Student: The target is a bacterial GCN5 N-acetyltransferase, and the site spans strands, loops and a helical face near its N-terminus. The binder is a nanobody, numbered sequentially along its chain.

Target sequence: MLAAFDAEERPVGTVQLITSQPENQPHRADVAKLLVHQNVRRQGIAQALMSELERIARRERKTVLVLDTATGSGAEQFYARSGWEKVGEIPRYALMPDGEMTATSLFYKFLP

Starting nanobody: EVQLVESGGGVVQPGRSLRLSCAASGFALSDYWMHWVRQAPGKGLEWIGNIKADGTIKYNPSLKSLVTISRDDSTNTLYLQMNSLRAEDTAIYYCARAFKYGNYAIFPYWGKGTLVTVSS

A model of the two together, with the target as the first chain:
């Protein structure tokens, strides 16, 4: 897990790198749970978390990263701007807090 | 390879003391800012305190009277002493290495954590 804390020592962002994969996929990792507090968005926190996550993934000899995020979310736009390739969408993937279903957008990124 | 391994957790009665350890490998603790963070069941992360490379220590004001952070550079081990434990101190306790990013701290390296349960 990676986290970001503000100057008042409060957590403002998190992301996870999941390196435990099937034996025939030692080169792949999943990225999950990128969360950045609304009050600190657009201050490069998501970029800092993801940059550090990619650095760790390279040390772990991962060459392919995969993630999914709610379709239409600000995170989807962030990944598209950050050099991730969109594969597609899966409708009715998750429930929102109000019980309405939402699609997920699938992305991948190759690491050099 | 950077690794952090916490130990010393377990079930303890209220009012007792407990010392947690964090064994570090792949780097020297004296070169980095090291932190203790906890997460109670169903709650968010709570920062406990840090020790800077120069040995300066800062605590969460709400926990300051209950905890002491120390570092042994010869064994590359970070410690958290907790006193007068209460049920609300039940949590997973993590050690973490961080760096500054502007006015923020980024925490890329965490241990797996050690569970402390305070129960009668």
């Amino acid at each position: 897990m990676l986290a970001a804390f503000d100057a008042e020592e409060r957590p403002v962002g998190t992301v996870q790198l999941i390196t435990s994969q099937p034996e025939n996929q030692p080169h792949r990792a999943d990225v999950a749970k990128l969360l950045v507090h609304q009050n600190v968005r657009r201050q490069g926190i998501a970029q800092a978390l993801m940059s550090e996550l990619e650095r760790i993934a390279r040390r772990e000899r991962k060459t392919v990263l995969v993630l999914d995020t709610a379709t239409g979310s600000g995170a989807e736009q962030f990944y598209a701007r950050s050099g991730w390739e969109k594969v597609g969408e899966i409708p009715r993937y998750a429930l929102m807090p109000d019980g309405e279903m939402t699609a997920t957008s699938l992305f991948y990124k190759f690491l050099p | 390879e950077v690794q952090l391994v916490e130990s010393g957790g377990g079930v303890v009665q209220p009012g007792r003391s407990l010392r947690l350890s964090c064994a570090a490998s792949g780097f020297a603790l004296s070169d980095y800012w090291m932190h203790w963070v906890r997460q109670a069941p169903g709650k968010g992360l709570e920062w406990i305190g840090n020790i800077k490379a120069d040995g300066t220590i800062k605590y969460n004001p709400s926990l300051k009277s209950l905890v002491t952070i120390s570092r042994d550079d010869s064994t590359n081990t970070l410690y958290l002493q907790m006193n007068s434990l209460r049920a609300e101190d039940t949590a997973i306790y993590y050690c973490a290495r961080a760096f500054k990013y502007g006015n923020y701290a980024i925490f890329p390296y965490w241990g797996k954590g050690t569970l402390v349960t305070v129960s009668s």

How do they meet?

Tutor: All structures and binding effects here are computational estimates that only experiments could confirm. The nanobody's CDR3 loop forms backbone hydrogen bonds with target A3, F5 and A7, while its side chains reach the helical face. Framework residues V37, L45, W47 and W110 gather around target F5.

Student: What does A105L do in CDR3?

Tutor: Predicted affinity holds about level, so the parent sequence stays. Both alanine and leucine bond to target F5 through the backbone, and the larger side chain finds no new contact.

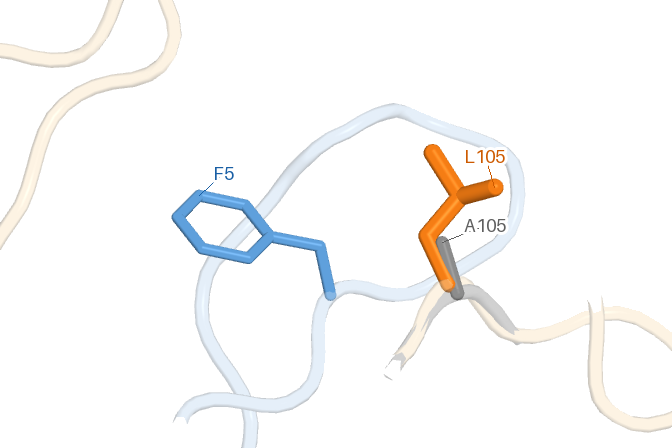
A105L beside target F5, with the old side chain gray, the new one orange and the target blue. The close-ups each come from a single predicted structure, whose polar contacts are dashed; some don't hold up in repeat predictions, and the text doesn't count them.

Student: And Y101M/Y104M?

Tutor: Computed binding goes down. In the parent sequence, Y101 rests on target I45 and A48, while Y104 touches target F5, D6, V12 and I45 and hydrogen-bonds to Q43. Methionine has neither ring nor hydroxyl, but the mutant cannot be placed reliably, and neither replacement can be blamed alone.

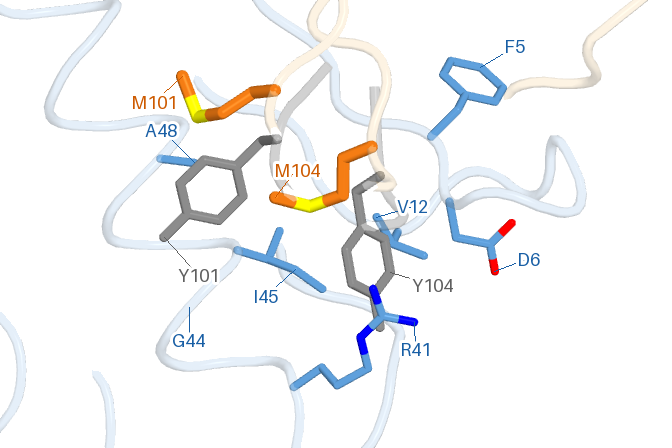
Y101M/Y104M with target F5, D6, V12, I45 and A48.

Student: What about Y101K/P108Y?

Tutor: Predicted affinity falls sharply, with no dependable bound structure. Binder P108 originally sits against target L2 and E52. Tyrosine might crowd that spot, or lysine might suit the nonpolar target I45 and A48 poorly.

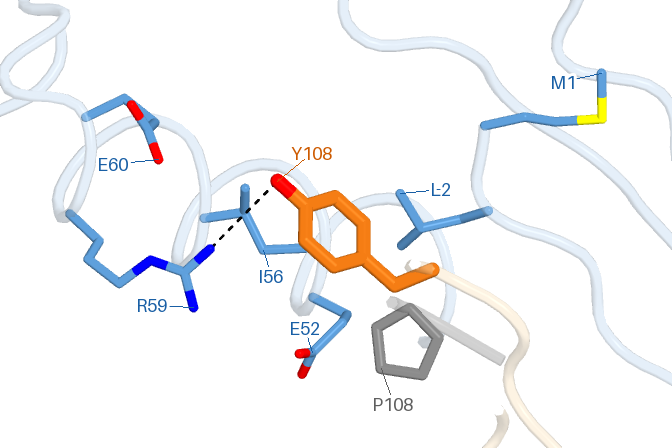
P108Y near target L2, E52, I56 and R59.

Student: How does A105L/P108W fare?

Tutor: It underperforms badly in silico, and its contacts are uncertain. A105L alone is neutral, which points to P108W. The compact proline may both shape the loop and fit against target L2 where a large ring cannot.

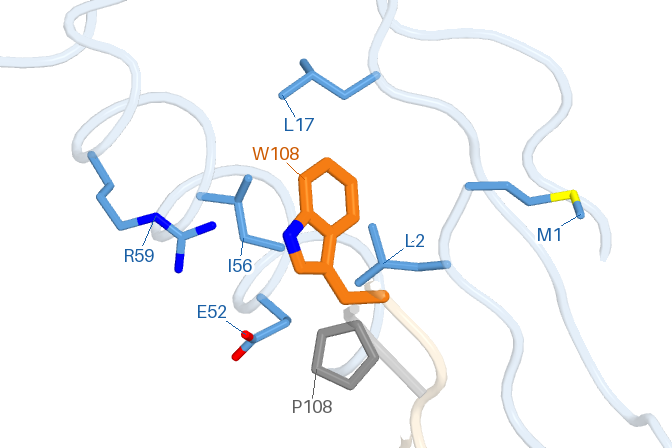
P108W near target L2, L17, E52 and I56.

Student: What happens with N103R/A105V?

Tutor: Computed binding goes down steeply. The original residues make backbone hydrogen bonds to target A7 and F5, respectively. A long, charged arginine or a branched valine could disturb that pairing, though there is no trustworthy structure to show it.

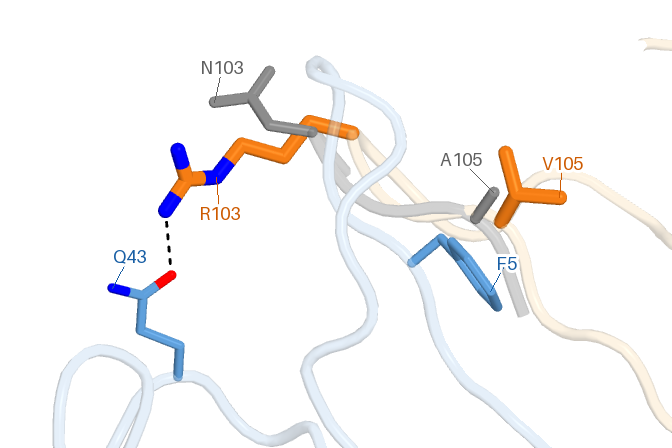
N103R/A105V with target F5 and Q43.

Student: And F99V/A105G?

Tutor: Predicted affinity falls a long way, and the mutant's placement is unresolved. Valine may be too short to reach target E52 as binder F99 does, while glycine may loosen the backbone paired with target F5. The two effects cannot be separated.

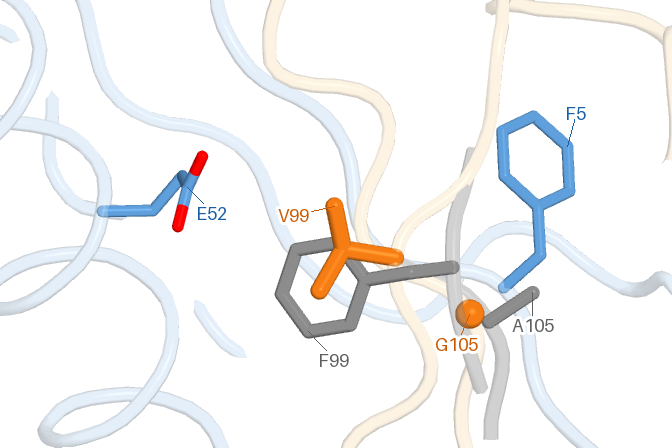
F99V/A105G with target E52 and F5.

Student: What does A105S do?

Tutor: Predicted affinity rises, and this mutant becomes the parent sequence. Serine keeps the backbone bond to target F5 and adds a hydroxyl with no evident target partner. Binder K58 loses its salt bridge to target E9, and binder R97 no longer lies near the like-charged target R55. That repulsion also disappears with the neutral A105L, so the contacts leave the gain unexplained.

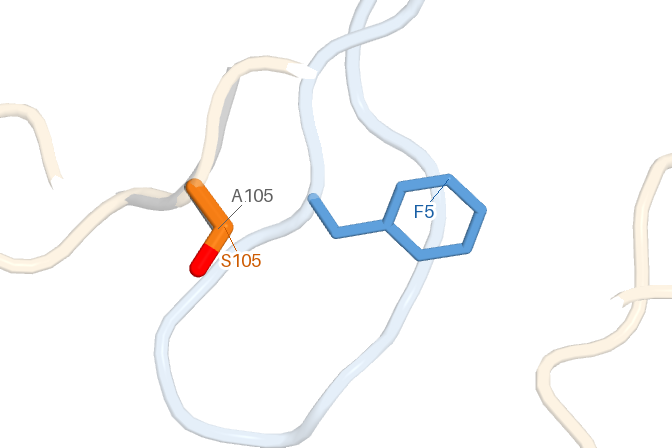
A105S beside target F5.

Student: With S105 in place, what about K100S?

Tutor: The mutant underperforms in silico. Neither lysine nor serine keeps a lasting contact with the target from this CDR3 position, so the interface offers no direct explanation.

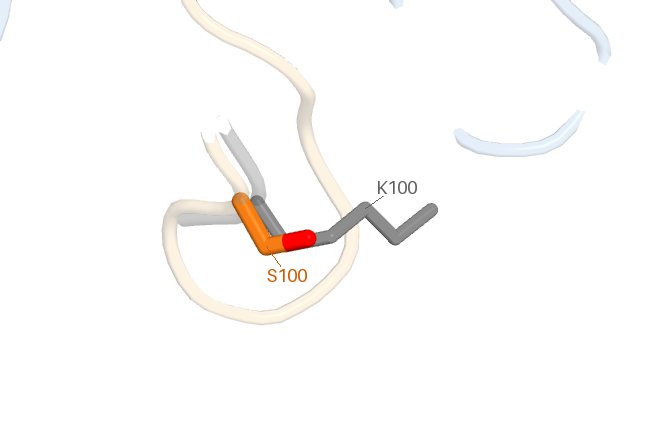
K100S, with no target residue near enough to draw.

Student: And Y109K?

Tutor: Computed binding goes down. Binder Y109, at the end of CDR3, hydrogen-bonds to target R55 and R59 and leans on the latter. Lysine keeps none of this, and its positive charge is probably unwelcome beside arginines.

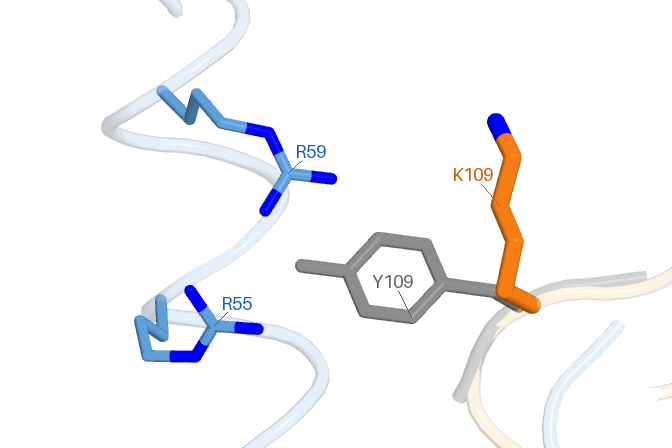
Y109K with target R55 and R59.

Student: What comes of T56S/Y104L?

Tutor: Predicted affinity is essentially unchanged, and neither replacement is kept. Position 56, in CDR2, has no stable target contact either way. Binder Y104 touches target D6, V12, V40 and I45 and bonds to Q43, whereas leucine retains only I45. Elsewhere, binder I106 gains contact with target E52, and binder Y109 loses its bond to target R55. Tyrosine's broad reach at 104 appears dispensable.

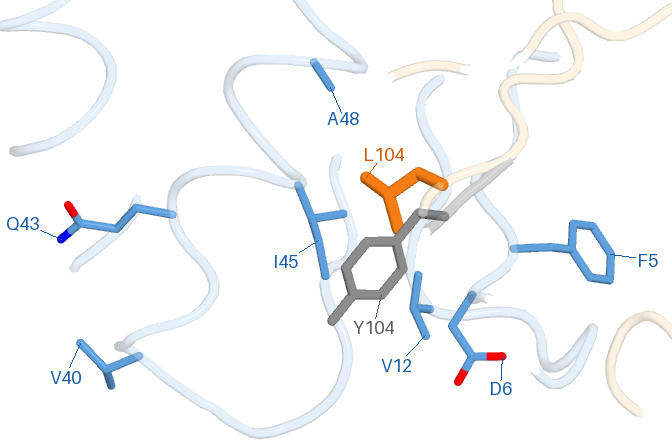
Y104L among target D6, V12, V40, Q43 and I45.

Student: How about Y101R?

Tutor: Computed binding stays about the same, as does the parent sequence. Arginine lies against target A48 just as tyrosine does, perhaps using the nonpolar stretch of its side chain. Binder I106 again picks up target E52.

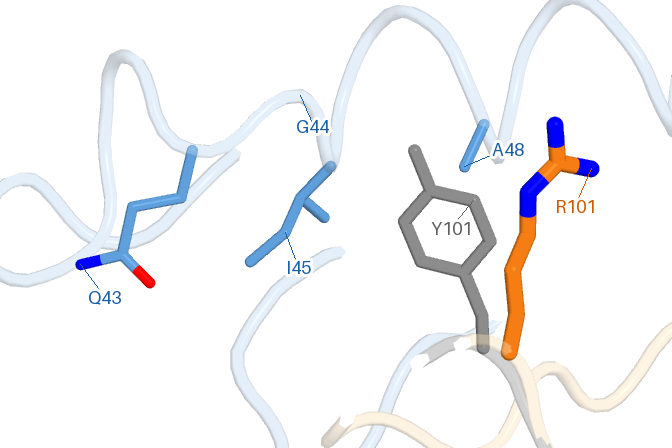
Y101R near target I45 and A48.

Student: And Y104L/I106L?

Tutor: This mutant outperforms in silico and becomes the parent sequence, with S105 retained. Binder L104 again keeps only target I45, and binder Y109 loses its bond to target R55. Position 106 still touches target A4 but trades L49 for E52. Since Y104L brings no gain alongside T56S, leucine's different branching at 106 may improve the fit, although I106L is never tested alone. Reaching E52 seems insufficient, because isoleucine does that in neutral mutants.

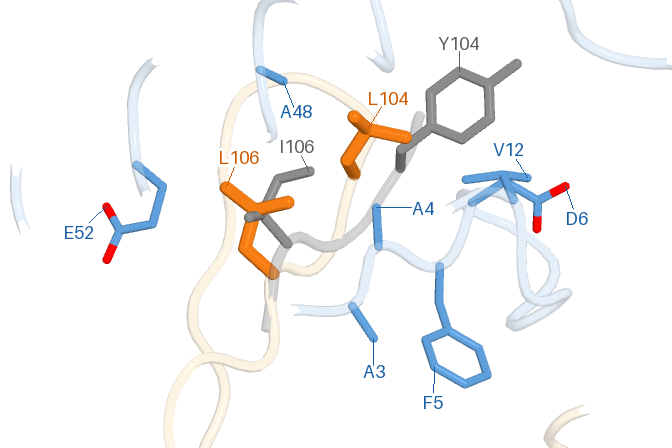
Y104L/I106L with target A4, D6, V12 and E52.

Student: From there, what does F99L do?

Tutor: Predicted affinity falls sharply. Binder F99 lies against target E52, which leucine only grazes. Binder F107 also loses its packing against target A3, though framework V37 gains contact with target F5. The flat ring at 99 may cover the glutamate's carbon chain and help support CDR3.

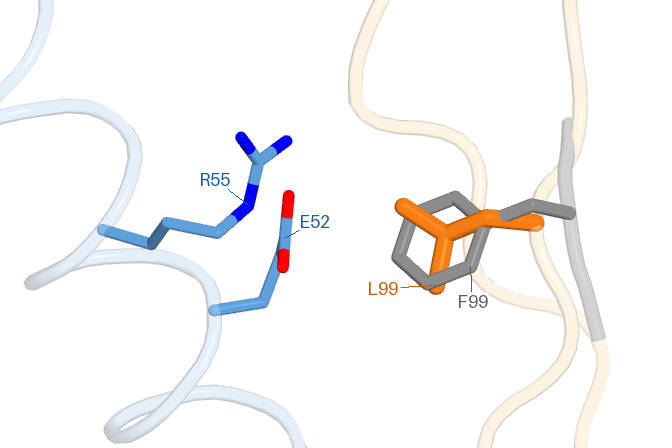
F99L beside target E52 and R55.

Student: What about Y109E?

Tutor: Computed binding goes down. Despite its complementary charge, glutamate hardly reaches target R59, where tyrosine provides both packing and a hydrogen bond. Binder F99 also loses target E52. With either charge doing worse, tyrosine's shape and hydroxyl probably matter more than charge.

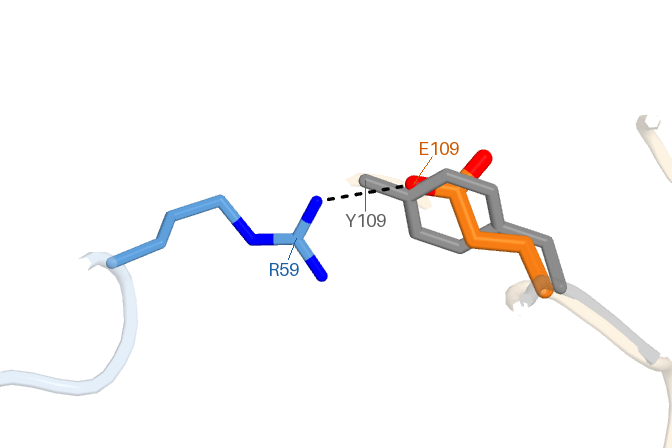
Y109E beside target R59.

Student: How does F107W fare?

Tutor: It underperforms in silico. Tryptophan preserves the backbone bond to target A3 and the contact with F5, but loses phenylalanine's packing against A3. Framework L45 gains target P11, apparently without compensating. The larger ring may fit this strand less closely.

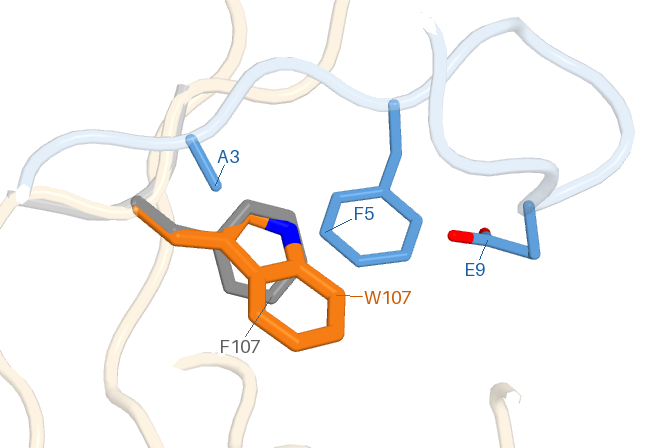
F107W with target A3, F5 and E9.

Student: And N103F/L106K?

Tutor: Predicted affinity falls steeply, leaving no reliable bound arrangement. In the parent sequence, N103 only brushes target F5, D6 and A7, while L106 nestles against target A4 and E52. Burying lysine there could be costly even near a glutamate, but N103F may also contribute.

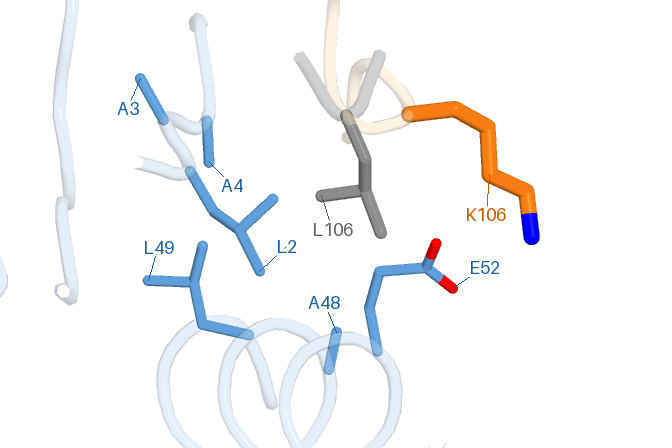
L106K among target L2, A4, L49 and E52.

Student: Which design comes out best overall?

Tutor: The one carrying Y104L/A105S/I106L. It far outperforms the starting nanobody in silico, with moderate confidence in its modelled interface.

Final sequence: EVQLVESGGGVVQPGRSLRLSCAASGFALSDYWMHWVRQAPGKGLEWIGNIKADGTIKYNPSLKSLVTISRDDSTNTLYLQMNSLRAEDTAIYYCARAFKYGNLSLFPYWGKGTLVTVSS

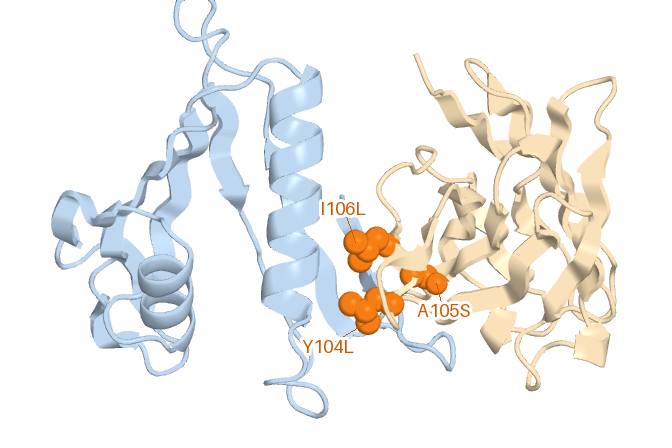
The final complex, with the target pale blue, the binder pale orange and the Y104L/A105S/I106L side chains as orange spheres.

Student: So what does this target want from a binder?

Tutor: The predictions favor a CDR3 whose backbone pairs with target F5 and A3 through positions 105 and 107, with serine at the first and phenylalanine at the second. Hydrophobic framework residues L45, W47 and W110 cover the patch around target M1 and F5, though replacements there are untested.

Toward the helical face, they favor phenylalanine at 99 against target E52, leucines together at 104 and 106 against target I45, A4 and E52, proline at 108 by target L2, and tyrosine at 109 against target R59. Position 101 accepts tyrosine or arginine over target A48.

They argue against shrinking binder F99, enlarging F107, putting large rings at 108, placing either charge at 109, or swapping K100 for serine. Lysine at 106 also looks risky, though that evidence comes only from a double mutant.